Nanobody design against an Asp23/Gls24 family envelope stress response protein

The target was an Asp23/Gls24 family envelope stress response protein, or possibly one domain of it.

Target sequence: MSQAEPEMQRIAEVAAAAARAVPGVIRLQPGLVGLVKQIAAQAWQRGTGKPVVDVAGVDVDLHPEGSVRIDVRVVSALNHHATDVGADVHTAITAAVEATTGEIPHVRVRIVEIDLEPHHL

Starting nanobody, numbered sequentially along the chain: QVQLVESGGGLVQAGGSLRLSCAASGSFSNLILVGWYRQAPGKQRDFLAVIFGDDLTNYADSVKGRFTISRDNAKNTAYLQMNSLKVEDTAVYYCAAIFYDGKVQKYWGQGTQVTVSS

All structures and binding effects described here are computed estimates that only experiments could confirm.

Introducing I98→F into the nanobody gave looser predicted binding. I98, in CDR3, had rested against A95 on a target helix. The mutant could not be placed on the target with confidence, so its contacts were unknown, but a rigid ring may have been too bulky for that spot. The starting design remained the baseline.

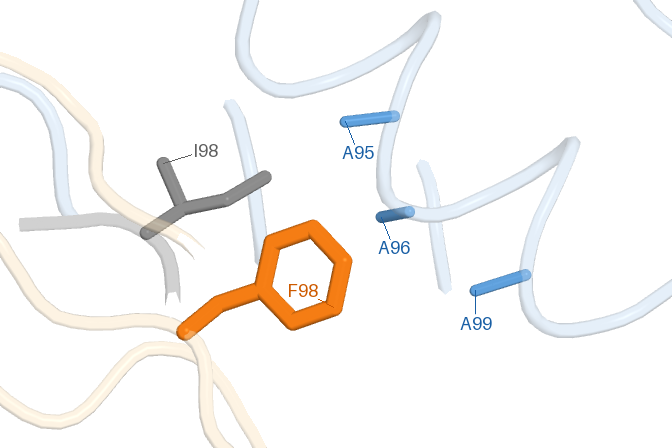
I98→F near target A95, A96 and A99, with the old side chain in gray, the new one in orange and the target's residues in blue. These views use one predicted model apiece and draw its polar contacts as dashes; a bond that most other predictions lack is treated as absent in the text.

Predicted binding after K103→N + V104→Y was far weaker. In CDR3, K103 had only grazed target D88, whereas V104 had hydrogen-bonded to D88 through its backbone and nestled against target D88, T91 and A92. No reliable pose emerged. Losing a positive charge near an aspartate and replacing a compact valine with a large ring were both plausible causes, and neither swap was kept.

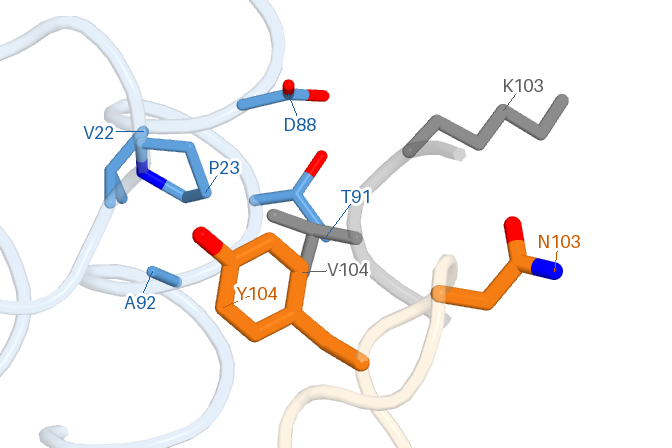
K103→N + V104→Y, shown with target V22, P23, D88, T91 and A92.

Modelling L33→W suggested essentially unchanged binding. The CDR1 leucine had touched target A96, and the tryptophan spread across A95, A96 and A99, while the binder's F52 picked up target A18. Alanines leave a fairly flat, nonpolar helix face, which apparently had room for a ring. The wider contact brought no net gain, however, and the baseline kept its leucine.

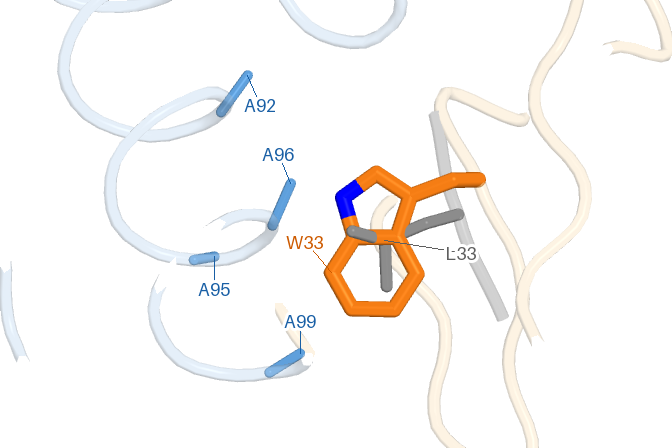
L33→W beside target A92, A95, A96 and A99.

The pair L33→M + V104→R seemed to hurt predicted binding and was dropped. The model gave no trustworthy arrangement to compare with L33 on target A96, or V104 on target D88, T91 and A92. Methionine is a mild replacement for leucine, so I would suspect the long, charged arginine in the valine's close-fitting site, although this mutant did not separate the two.

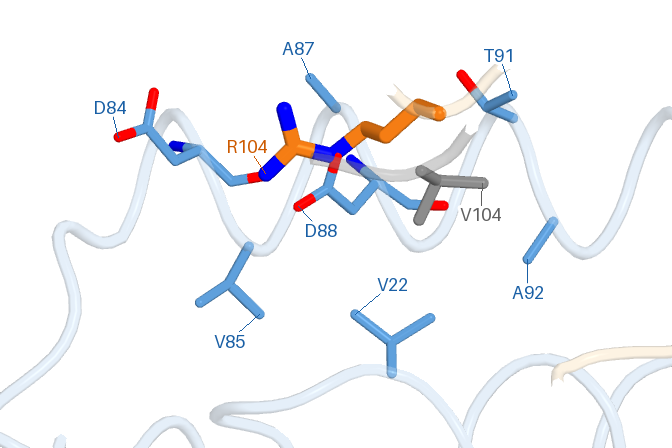
V104→R, laid onto the earlier design's pose, with target D84, D88, T91 and A92 among the residues drawn.

With I32→V, the prediction was for looser binding. I32, in CDR1, had lain against target A18 and A21, on a different helix from the one under the binder's L33. Valine keeps the branched, nonpolar character but is one carbon shorter, and may have fallen short of those small alanines. The mutant's pose was too uncertain to check this, and isoleucine stayed.

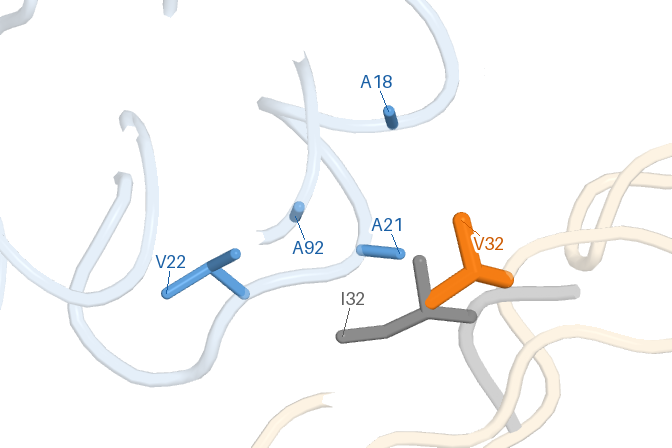
I32→V beside target A18, A21, V22 and A92.

Computed binding after I32→N was far weaker, again with no dependable pose. Asparagine is not far from isoleucine in size, but its amide needs hydrogen-bond partners, which the methyl groups of target A18 and A21 cannot supply. The likely cost was a polar group shielded from water with nothing in return.

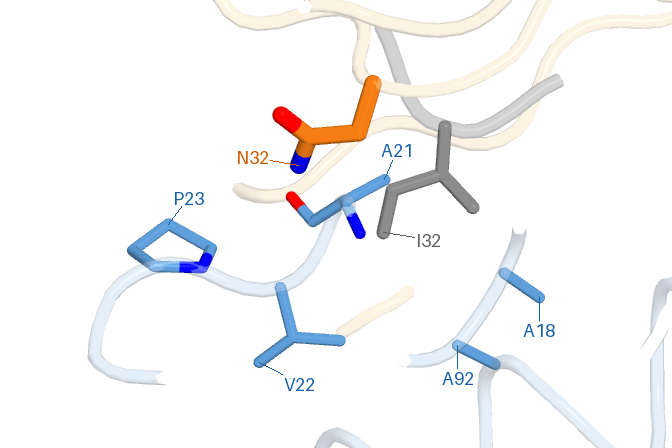
I32→N with target A18, A21, V22, P23 and A92.

The calculation for F52→D suggested poorer binding. This CDR2 phenylalanine had covered target V14 and A17, a nonpolar patch further along the helix that the binder's I32 touched. The mutant did not settle into a credible complex. Aspartate presumably both removed the broad hydrophobic contact and put a charge where it was poorly accommodated, so F52 was retained.

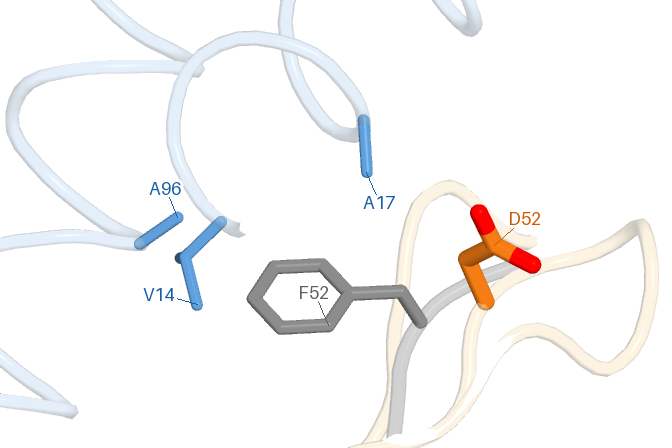
F52→D near target V14, A17 and A96.

The swap I32→T appeared to hurt predicted binding badly. The contacts of the mutant could not be established, but the comparison with valine was informative. Threonine has nearly the same shape, with a hydroxyl in place of a methyl, and it fared worse. That suggested that polarity against target A18 and A21 carried a penalty beyond the loss of length.

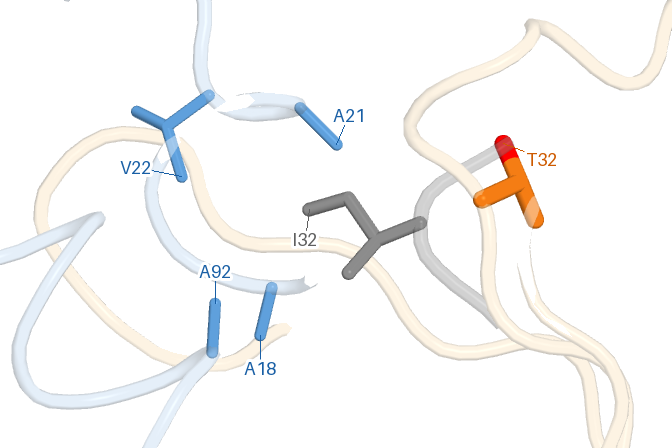
I32→T, laid onto the earlier design's pose, with target A18, A21, V22 and A92.

Introducing I32→Y gave much looser predicted binding and no convincing placement on the target. Tyrosine offers plenty of nonpolar surface, but as a long, flat ring tipped with a hydroxyl. It probably could not fit where isoleucine had met target A18 and A21, implying that the site was selective for shape as well as polarity.

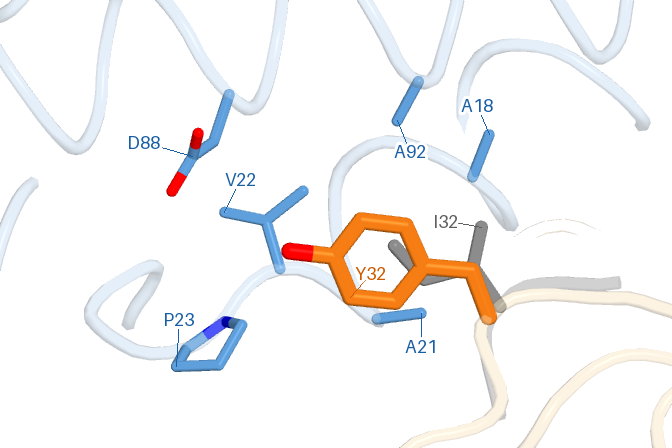
I32→Y among target A18, A21, V22, P23, D88 and A92.

Binding after N58→D was predicted to be weaker. In CDR2, N58 had hydrogen-bonded to target R10 and leaned on both R10 and T100. The aspartate stayed against R10 and formed a salt bridge with it, but lost the T100 contact. An exposed ion pair often gains little over a neutral hydrogen bond, because both charges must shed water, and that may have applied here. The starting design was still the baseline.

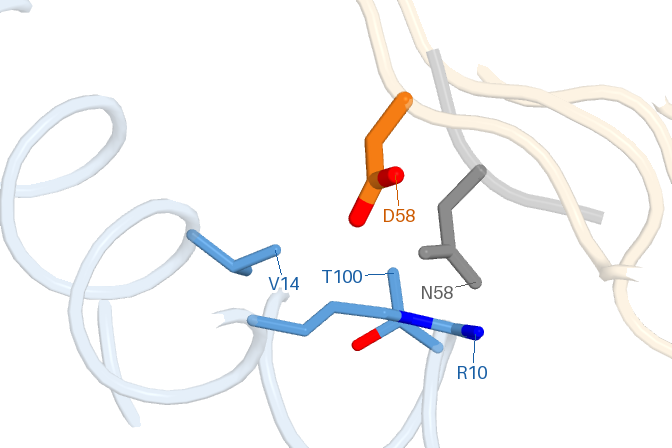
N58→D with target R10, V14 and T100.

Modelling I98→V + K103→R suggested better binding. The smaller V98 only brushed target A95, where isoleucine had made firmer contact. R103, replacing a lysine that had hardly reached target D88, lay against that residue and formed salt bridges with both D84 and D88. Arginine's broad guanidinium group is well suited to spanning carboxylates one helical turn apart. That made it the likelier source of the gain, though neither swap was tested alone. Both entered the new baseline.

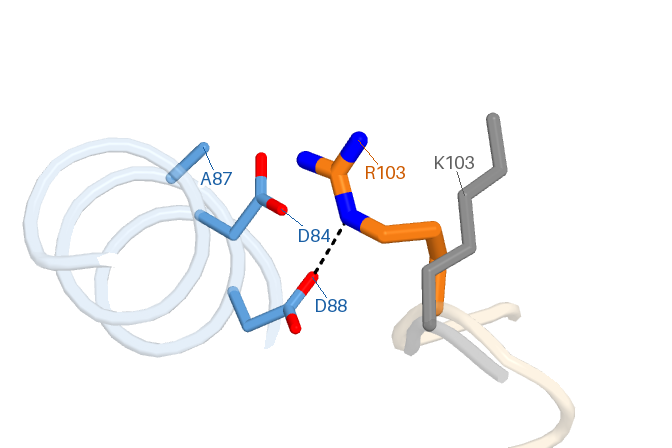
K103→R beside target D84, A87 and D88.

The swap S29→F seemed to hurt modelled binding. Neither the serine nor the phenylalanine at this CDR1 position made lasting contact with the target, so the contacts did not explain the loss. An effect on the shape of the loop was possible, and the serine was kept.

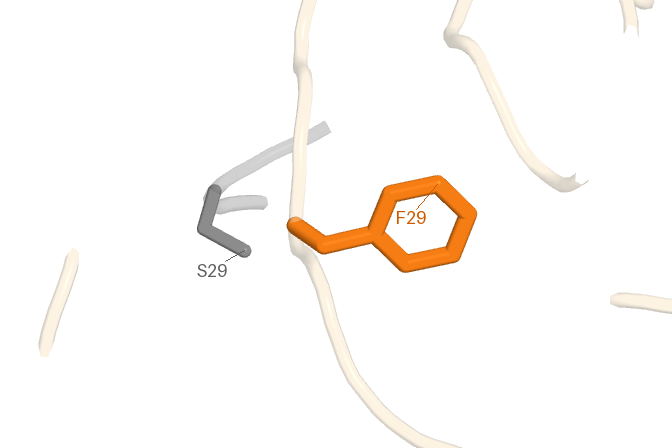
S29→F, with no target residue close enough to be drawn.

Introducing L33→F gave much tighter predicted binding. Where leucine had touched only target A96, phenylalanine lay across A95, A96 and A99, a good chemical match between a flat hydrocarbon ring and a patch of methyl groups. Tryptophan had reached the same alanines without benefit, so coverage alone was not the explanation. The smaller ring may have seated more comfortably, although tryptophan had been tried before the changes at binder positions 98 and 103. F33 joined the baseline.

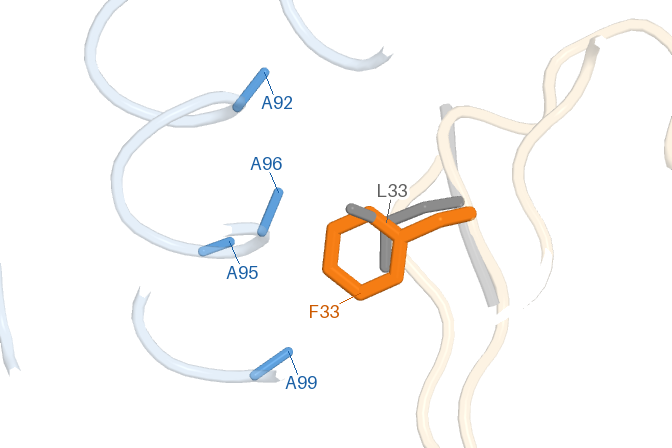
L33→F beside target A92, A95, A96 and A99.

Predicted binding after N58→E + Y100→F was about the same. In this baseline, N58 hydrogen-bonded to target R10 and touched R10 and V14. The glutamate still lay against R10, but lost the hydrogen bond and the V14 contact and brought its charge close to target E13. In CDR3, F100 kept the tyrosine's contact with target P23 and added D88, while the binder's L56 gained target E13. Charge repulsion may have offset the extra packing, or both swaps may have mattered little. Neither was carried forward.

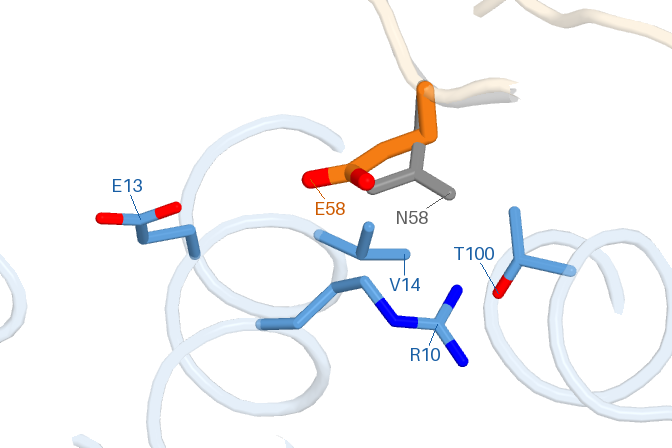
N58→E with target R10, E13, V14 and T100.

The calculation for V104→H suggested far poorer binding. Histidine still hydrogen-bonded to target D88 and touched D88 and T91, but it lost the valine's contact with A92. Elsewhere, the binder's I32 reached target A92 and its Y100 hydrogen-bonded to D88, without rescuing the mutant. A compact, nonpolar side chain seemed to fit this helix face better than a larger, polar one, consistent with the earlier pairs containing tyrosine or arginine here. V104 stayed.

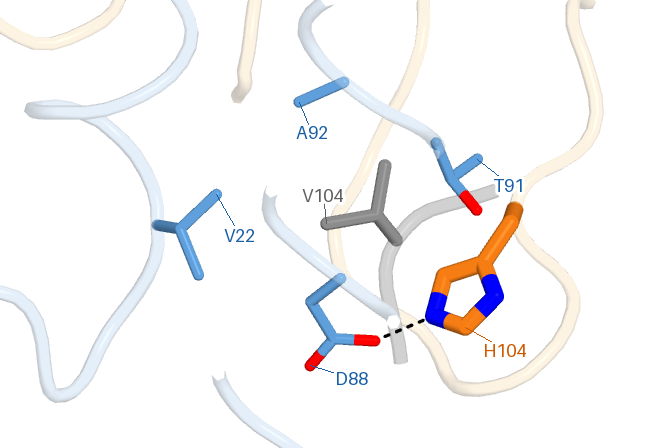
V104→H with target V22, D88, T91 and A92.

The pair I32→F + Y100→H appeared to hurt predicted binding severely and was discarded. F32 kept target A21 but left A18 for V22 and A92, while H100 touched target P23 as the tyrosine had. The binder's R103 gained contact with target D84 and D88, but its F52 lost target A17 and A18, and its N58 lost V14. The larger ring at position 32 may have pushed CDR2 away from that helix, although a contribution from the histidine could not be excluded.

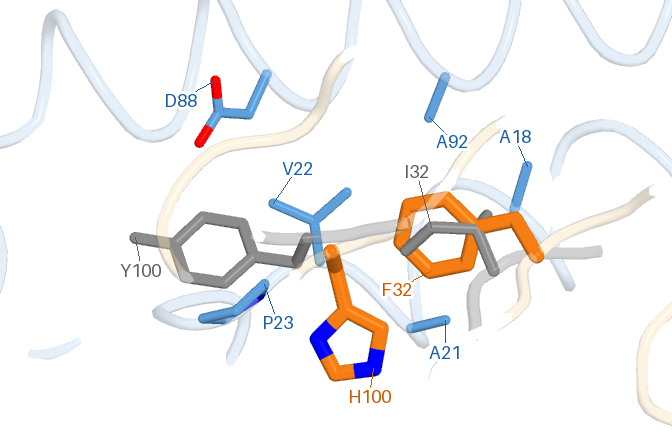
I32→F + Y100→H, shown with target A18, A21, V22, P23, D88 and A92.

With I32→L, the model gave looser binding. Leucine held on to target A21 but exchanged A18 for V22, and the neighbouring F33 of the binder lost target A99. Leucine and isoleucine share a formula and differ in where they branch, so the result pointed to shape. Isoleucine apparently reached A18 while leaving F33 well seated on the other helix, and it was retained.

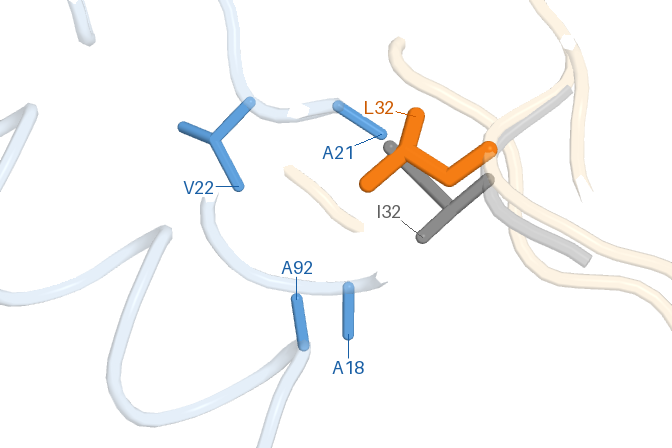
I32→L beside target A18, A21, V22 and A92.

Computed binding after G53→A was stronger. The CDR2 glycine had made no persistent contact, whereas the alanine just brushed target A21, and the binder's L56 came to rest against target E13. Such a light touch seemed too little to explain the gain alone. Alanine also restricts the backbone more than glycine, and may have steadied the loop next to the binder's F52. The swap was added to the baseline.

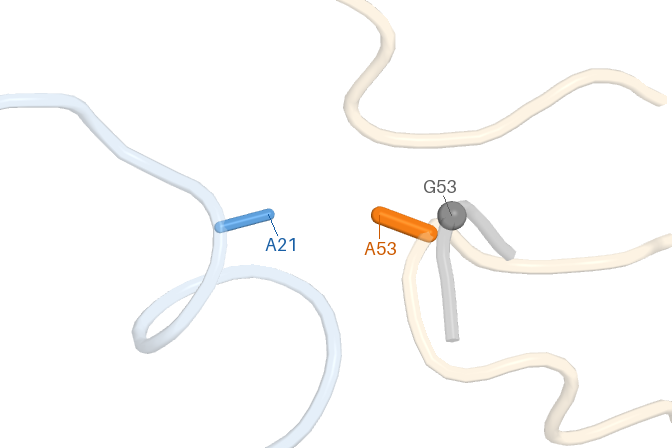
G53→A near target A21.

Modelling G102→R suggested unchanged binding. Neither residue at this CDR3 position engaged the target consistently, and the binder's Y100 lost a contact with target D88. Unlike its neighbour R103, this arginine found no acidic partner, which suggested that extra positive charge was of little use unless it was positioned to pair. The glycine was kept.

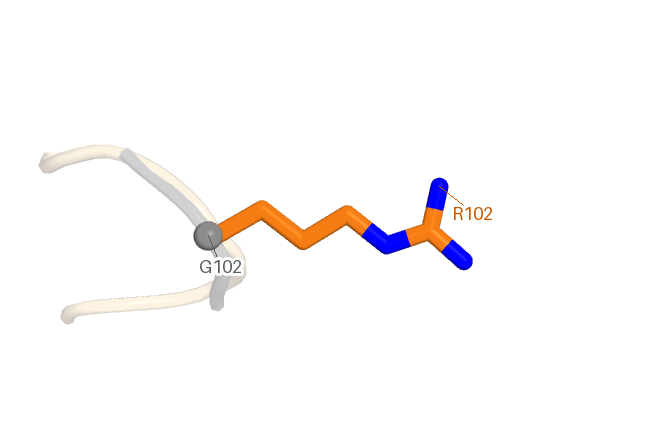
G102→R, with no target residue near enough to be shown.

The best design overall carried L33→F + G53→A + I98→V + K103→R. It was predicted to bind far better than the starting nanobody, with a confidently modelled interface.

Final sequence: QVQLVESGGGLVQAGGSLRLSCAASGSFSNLIFVGWYRQAPGKQRDFLAVIFADDLTNYADSVKGRFTISRDNAKNTAYLQMNSLKVEDTAVYYCAAVFYDGRVQKYWGQGTQVTVSS

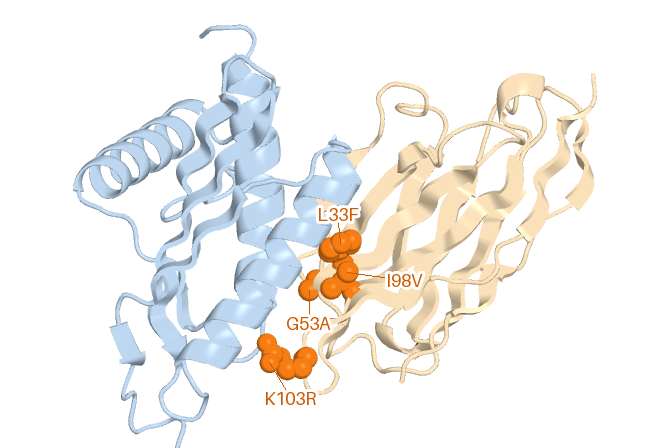
The whole final complex, with the target in pale blue, the binder in pale orange and the side chains that differ from the start as orange spheres.

Taken together, the predictions favored well-fitted nonpolar side chains over the target's alanine-rich helices. On one helix, the binder's I32 covered target A18 and A21 and the adjoining loop residue V22, and every replacement tried, whether smaller, polar, aromatic or differently branched, gave a poorer mutant. The binder's F52 supplied a ring over target V14, A17 and A18 and reached across to A96, with A53 and L56 alongside it. On the other helix, the predictions favored phenylalanine at binder position 33 over target A95, A96 and A99, and a compact valine at 104 against T91 and A92, its backbone hydrogen-bonded to D88. The binder's framework residues Y37 and F47, never varied, covered target A99 and T100 between them, and an aromatic ring at binder position 100 lay against target P23.

For the charged parts of the target, the predictions favored arginine at binder position 103, bridging D84 and D88, at least when accompanied by valine at 98. Opposite target R10, neither acidic replacement gave a better design than the neutral N58. They argued against an acid at binder position 52, a bulky ring at 32 or 98, and large or polar side chains at 104, and showed no benefit from adding bulk or charge at positions that did not reach the target.